Minibinder edits against a GYD domain-containing protein

The target is a bacterial GYD domain-containing protein, or possibly one domain of it. Its site is a mostly helical surface where charged side chains surround a few small or hydrophobic ones. All structures and outcomes here are computed, not measured.

Target sequence: MPRYVVLVNWTEQGVRNVKETLERTDSGGGIAEKHGLKLEQAYWTVGPYDMVAIFEAPDDEALSAHLLEIGSLGNVRTTTLRAYDEEEMSGILRRLA

Starting binder, 80 residues: SLARQERAARLIVRALREAGVPAELQRGRRVVLDGSPRDREIYGDAMSQLQRVVTTAPPEERDARYDEIAADLLRRLRAR

Modelled complex:
Amino acid sequence: MPRYVVLVNWTEQGVRNVKETLERTDSGGGIAEKHGLKLEQAYWTVGPYDMVAIFEAPDDEALSAHLLEIGSLGNVRTTTLRAYDEEEMSGILRRLA
Amino acid sequence: SLARQERAARLIVRALREAGVPAELQRGRRVVLDGSPRDREIYGDAMSQLQRVVTTAPPEERDARYDEIAADLLRRLRAR
Repeated sequence: MPRYVVLVNWTEQGVRNVKETLERTDSGGGIAEKHGLKLEQAYWTVGPYDMVAIFEAPDDEALSAHLLEIGSLGNVRTTTLRAYDEEEMSGILRRLA
Repeated sequence: SLARQERAARLIVRALREAGVPAELQRGRRVVLDGSPRDREIYGDAMSQLQRVVTTAPPEERDARYDEIAADLLRRLRAR
């Protein structure tokens, strides 16, 4: 299943209620299951992003539905990277002549 | 609070188990379930409602709302 790296910034509302971040992340993992996603890992980070979350998703549409649902709650903005593991990257490289 | 989060997670796991969906808590608050796609959809709807409560409800109202969500989760799982 395709993997995605989701980089998270708090909105003003999200940072104002930061004490709830563990609960929001756990319930967000549950919402992800509704869309067929699996939350593999989540980390809270120091730097230009506030969290990073790693999801598996069946396709881009399922990921997009999840991200729209969690975004509509007003606590986060996200930036998403399609990620490839070593096996997938090996397949990509085989396309190069 | 952490205590409220842990209480909510226990209610959810109890509802899942009562409906025949294997479930457990990891680290006192993270629900892990072994359910069908339909079970996961119903569970995810409950988690969406829970996150709305956390986002919009005053802390003193949250336990009652969590009770309602867990009861609704059980009813919907039993009706599937």

The site runs along the target from Glu20 to Lys34 and takes in Glu69, Leu73 and Asn75. The binder meets it mainly with its second helix. Each variant is made from the incumbent, the best design so far, and compared with it.

1. Asp45Asn and Leu50Ile alter the binder's second helix, where Asp45 forms a salt bridge with target Lys34 and Leu50 rests against target Glu23. With these edits, the binder may well bind about as avidly as before, so the incumbent stays. Asn45 hydrogen-bonds to Lys34, which perhaps makes up for the salt bridge, while Ile50 only grazes target Ser27.

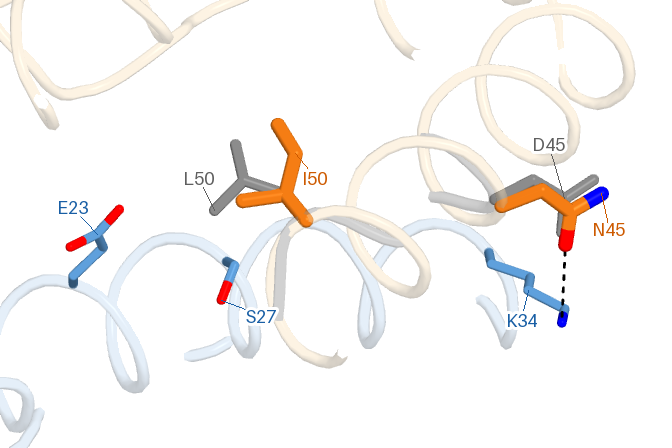
Asp45Asn and Leu50Ile near target Glu23, Ser27 and Lys34, with old side chains gray, new ones orange and target residues blue. Each close-up shows one of several predicted models, with close polar atoms joined by dashes; only those that persist from model to model count as bonds in the text.

2. Tyr43Trp enlarges a second-helix ring that lies over target Gly30. This form is predicted to perform far worse than the incumbent and is dropped. No reliable pose emerges. Glycine lets a neighboring helix approach closely, and the larger indole may not fit that space.

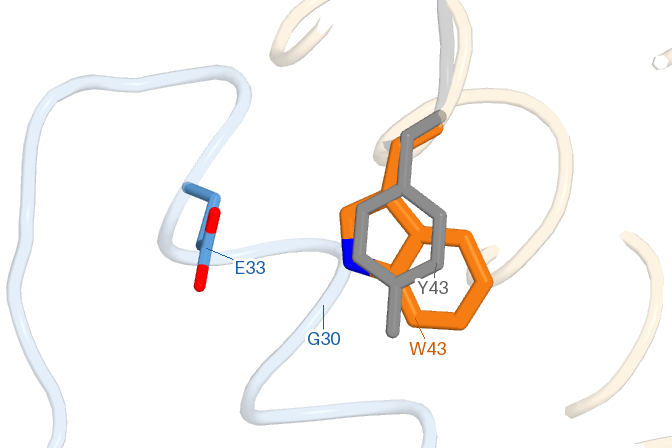
Tyr43Trp overlaid on the incumbent's pose, with target Gly30 and Glu33.

3. Arg38Leu replaces a second-helix residue with no steady target contact, and Tyr66Phe removes the third-helix hydroxyl that hydrogen-bonds to target Glu23. The binder is expected to bind far less tightly, and neither edit is kept. Its placement is uncertain, so the lost hydrogen bond cannot be separated from any effect of Leu38 on the fold.

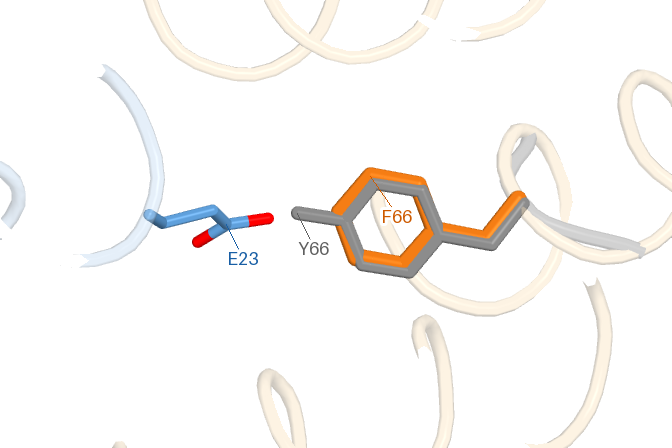
Tyr66Phe overlaid on the incumbent's pose, with target Glu23.

4. Glu41Arg and Gln51His both fall in the second helix. Glu41 brushes target Lys34, while Gln51 hydrogen-bonds to the target's Ser27 and Arg24 backbone and lies against Arg24, Ile31 and Leu73. The prediction is that the pair greatly weakens binding, and it is discarded. No dependable pose results. A rigid imidazole may miss partners that glutamine reaches, and Arg41 could also repel Lys34.

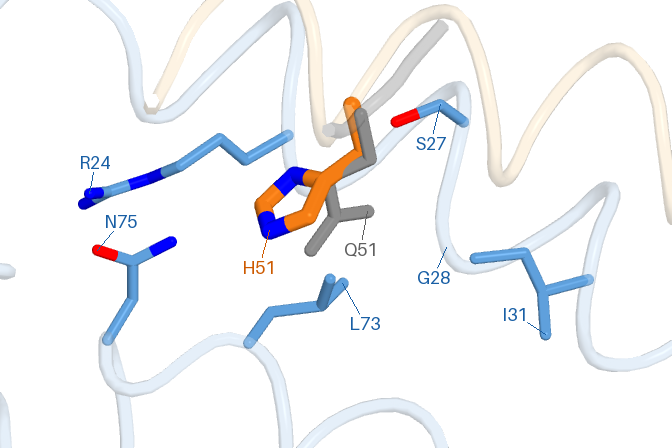
Gln51His overlaid on the incumbent's pose, with target Arg24, Ser27, Ile31 and Leu73.

5. Glu41Tyr changes that same neighbor of Lys34, and Val54Ala trims a second-helix residue touching target Glu20 and Glu23. The result is modelled as about as tight a binder as the incumbent, which stays. Tyr41 settles against Lys34, Ala54 scarcely reaches Glu20, and binder Tyr66 loses its hydrogen bond. Packing gained at one end may offset packing lost at the other.

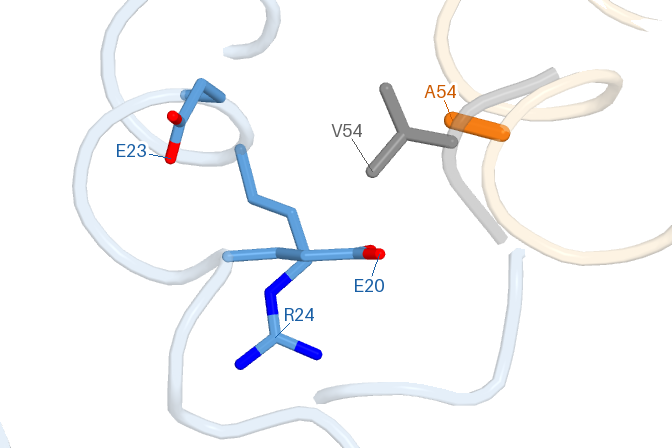
Val54Ala beside target Glu20, Glu23 and Arg24.

6. Tyr43Thr removes the ring over target Gly30, and Gln51His again replaces the glutamine bonded to target Arg24 and Ser27. The binder is predicted to bind less avidly, and the edits are set aside. The pose is again uncertain. Both His51 variants fall behind, which suggests glutamine suits this position, though neither tests it alone.

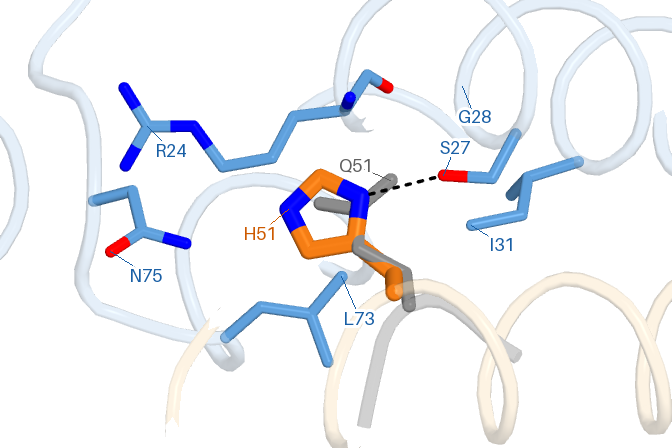
Gln51His among target Arg24, Ser27, Ile31, Leu73 and Asn75.

7. Arg40Glu reverses a second-helix charge paired with target Glu33, and Glu41Phe puts a ring at the position brushing target Lys34. This form performs far worse than the incumbent in the prediction and is dropped. It has no convincing pose. Repulsion between Glu40 and Glu33 is the likelier cause, since a similar ring at 41 was tolerated in variant 5.

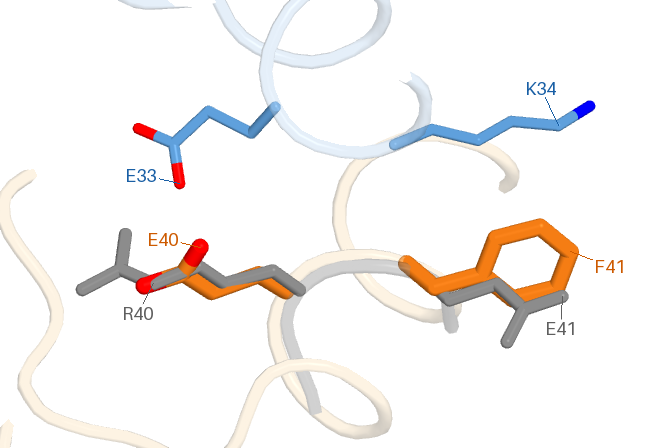
Arg40Glu and Glu41Phe overlaid on the incumbent's pose, with target Glu33 and Lys34.

8. Gln5His changes a first-helix residue that leans on target Glu23. The binder is expected to bind more tightly and becomes the incumbent. His5 keeps that contact and also touches and hydrogen-bonds to target Asp26, which probably explains the gain. Binder Tyr66 loses its hydrogen bond to Glu23, so that bond appears dispensable here.

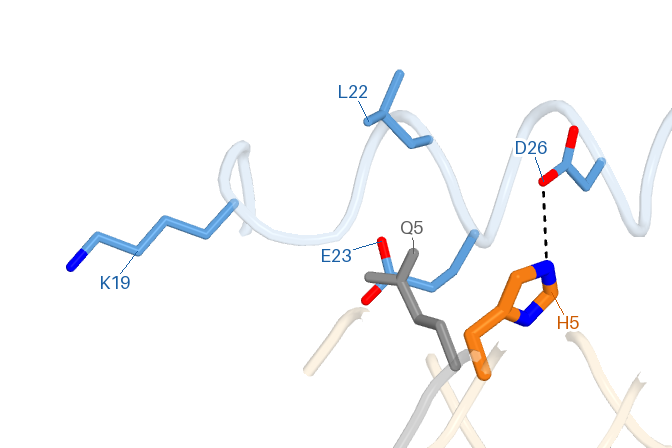
Gln5His beside target Leu22, Glu23 and Asp26.

9. Ser1Phe alters the binder's first residue, which skims target Glu23, and Arg62Leu removes a third-helix salt bridge to target Glu20. My guess from the modelling is that they sharply weaken binding, and neither is kept. Phe1 finds target Lys19, but Leu62 makes no steady contact. The lost charge pair is a plausible cause, although other contacts shift too.

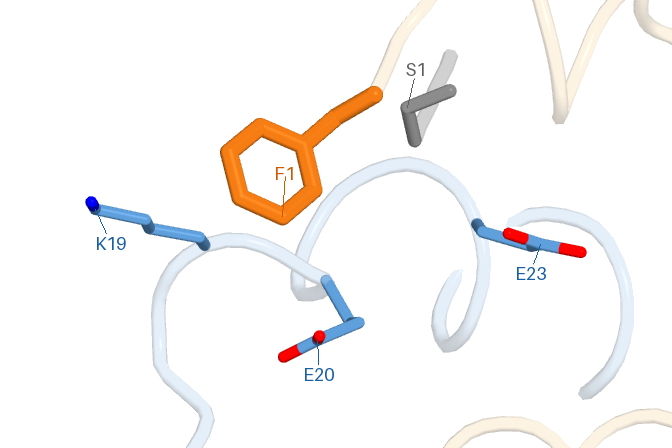
Ser1Phe near target Lys19, Glu20 and Glu23.

10. Met47Phe and Leu50Arg enlarge two second-helix residues: Met47 covers target Ser27 and Gly30, and Leu50 now only grazes Ser27. The result is computed to be a far looser binder than the incumbent and is dropped. Phe47 keeps the same partners, Arg50 forms no salt bridge, and binder Gln51 stops packing against target Arg24. The added bulk may disturb how the helix sits, despite new hydrogen bonds elsewhere.

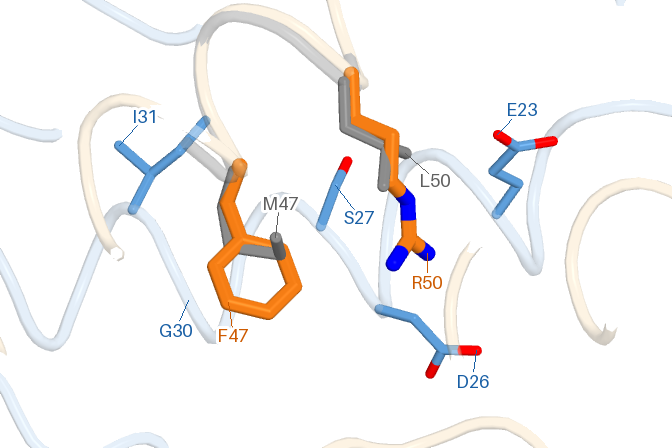
Met47Phe and Leu50Arg facing target Glu23, Asp26, Ser27 and Gly30.

11. Arg40Lys swaps the cation paired with target Glu33, and Val54Leu lengthens the side chain against target Glu20 and Glu23. The binder is predicted to bind more avidly, and both edits carry forward. Lys40 retains the salt bridge, Leu54 extends its reach to target Arg24, and binder Leu2 now rests on Glu23. Fuller packing against the carbon stems of these charged residues may be the benefit, though neither edit is isolated.

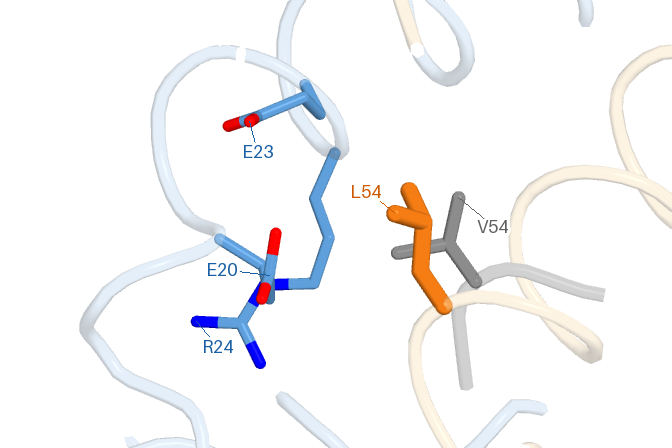
Val54Leu beside target Glu20, Glu23 and Arg24.

12. Glu41Ser shortens the residue brushing target Lys34, and Thr55Asn replaces a second-helix residue that touches target Gln13 and hydrogen-bonds to Asn75. This form is predicted to outperform the incumbent and takes its place. Ser41 stays peripheral. Asn55 hydrogen-bonds to both Asn75 and the target's Leu73 backbone, and binder Gln51 gains a bond to Asn75. This richer network is a likely reason, though Ser41 may contribute.

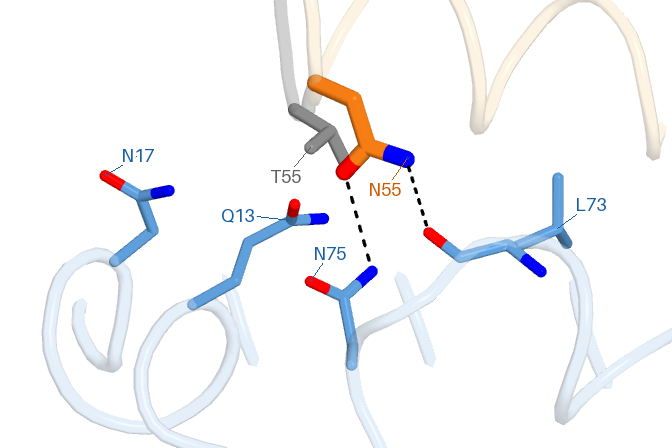
Thr55Asn near target Gln13, Leu73 and Asn75.

13. Arg29Asn removes a salt bridge between the binder's second strand and target Asp26. The binder is expected to bind less tightly, so Arg29 stays. Asn29 hardly reaches Asp26, and binder Leu2 and Gln51 also lose contacts. The position seems to need arginine's length and charge.

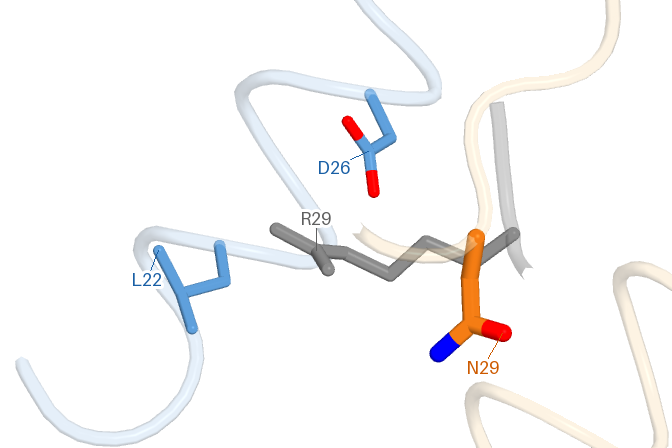
Arg29Asn beside target Leu22 and Asp26.

14. Leu2Arg changes a first-helix residue that meets target Glu23 through both side-chain packing and a backbone hydrogen bond. The prediction is that it weakens binding, and Leu2 is retained. Arg2 makes only glancing contact with Glu23. An opposite charge apparently cannot replace a close fit unless it actually pairs with the acid.

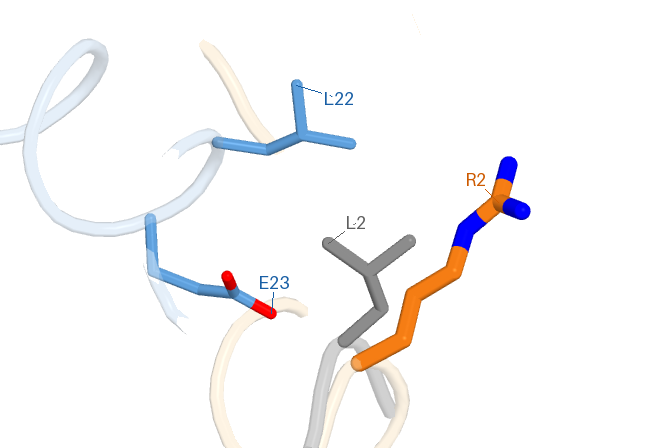
Leu2Arg beside target Leu22 and Glu23.

15. Ser1Lys changes the terminal residue skimming target Glu23, and His5Arg replaces the ring that contacts Glu23 and Asp26. The result is modelled as a looser binder than the incumbent and is discarded. Lys1 finds no steady partner. Arg5 forms a salt bridge with Asp26, but binder Leu2 loses its hold on Glu23 and binder Arg29 stops packing on Asp26. Another arginine may crowd this patch.

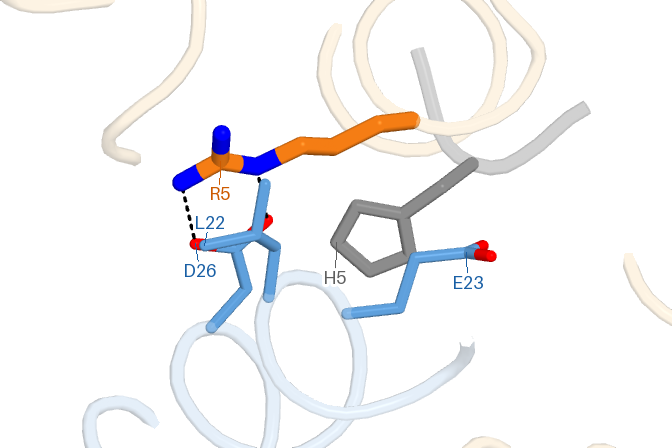
His5Arg beside target Leu22, Glu23 and Asp26.

16. Leu54His puts a polar ring in place of the leucine nestled against target Glu20, Glu23 and Arg24. The binder is predicted to bind less avidly, so Leu54 stays. His54 makes no lasting target contact, which suggests that this spot suits aliphatic packing despite its charged surroundings.

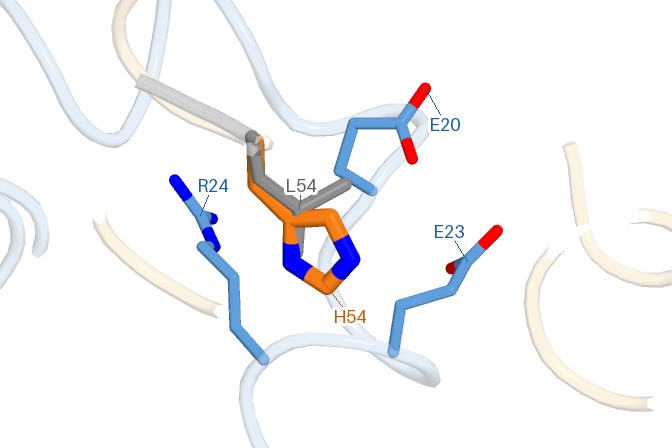
Leu54His near target Glu20, Glu23 and Arg24.

17. Arg30Pro replaces a second-strand residue that forms a salt bridge with target Asp26 in the incumbent, and Leu50Ile alters the residue grazing target Ser27. This form is predicted to perform far worse than the incumbent and is dropped. Neither new residue holds a target contact. Ile50 was tolerated in variant 1, so suspicion falls on proline, which removes the charge and may distort the strand.

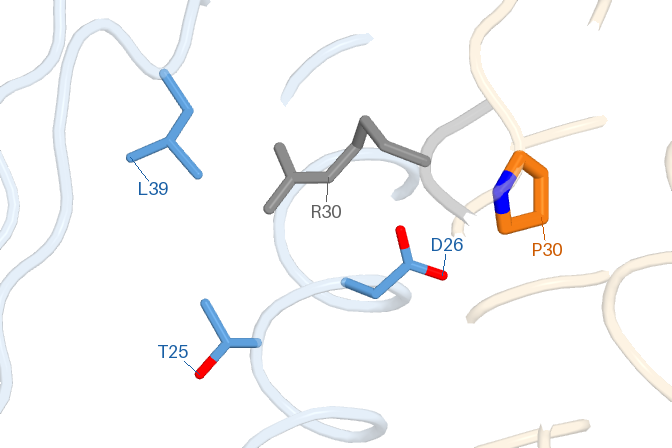
Arg30Pro near target Thr25, Asp26 and Leu39.

The best design overall is variant 12, which carries Gln5His, Arg40Lys, Glu41Ser, Val54Leu and Thr55Asn. It is predicted to bind far better than the start, with a confidently modelled interface.

Final sequence: SLARHERAARLIVRALREAGVPAELQRGRRVVLDGSPRDKSIYGDAMSQLQRVLNTAPPEERDARYDEIAADLLRRLRAR

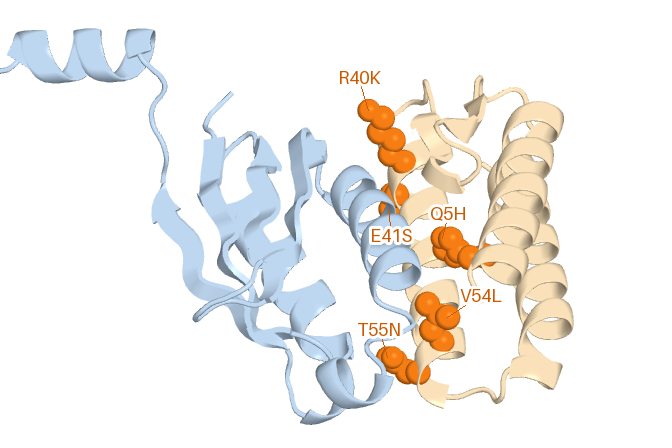
The final complex, with the target pale blue, the binder pale orange and side chains that differ from the start as orange spheres.

The predictions favor a binder that meets the target's acids with well-placed cations: arginines at binder positions 29 and 30 for Asp26, lysine or arginine at 40 for Glu33, and arginine at 62 for Glu20. They favor histidine at 5 to hydrogen-bond to Asp26, and leucines at 2 and 54 to pack around Glu23. At the center, they favor keeping binder Tyr43 and Met47 over the target's small Gly30 and Ser27. The amides of binder Gln51 and Asn55 suit the target's Asn75 and nearby backbone. Positions 41 and 45 appear more forgiving.

The predictions disfavor tryptophan at 43, a short neutral residue at 29, arginine at 2 and histidine at 54. On the weaker evidence of paired edits, they also disfavor histidine at 51, an acid at 40, leucine at 62, proline at 30 and extra bulk at 47 and 50. Although the site is acidic, added positive charge that disturbs close packing brings no predicted gain.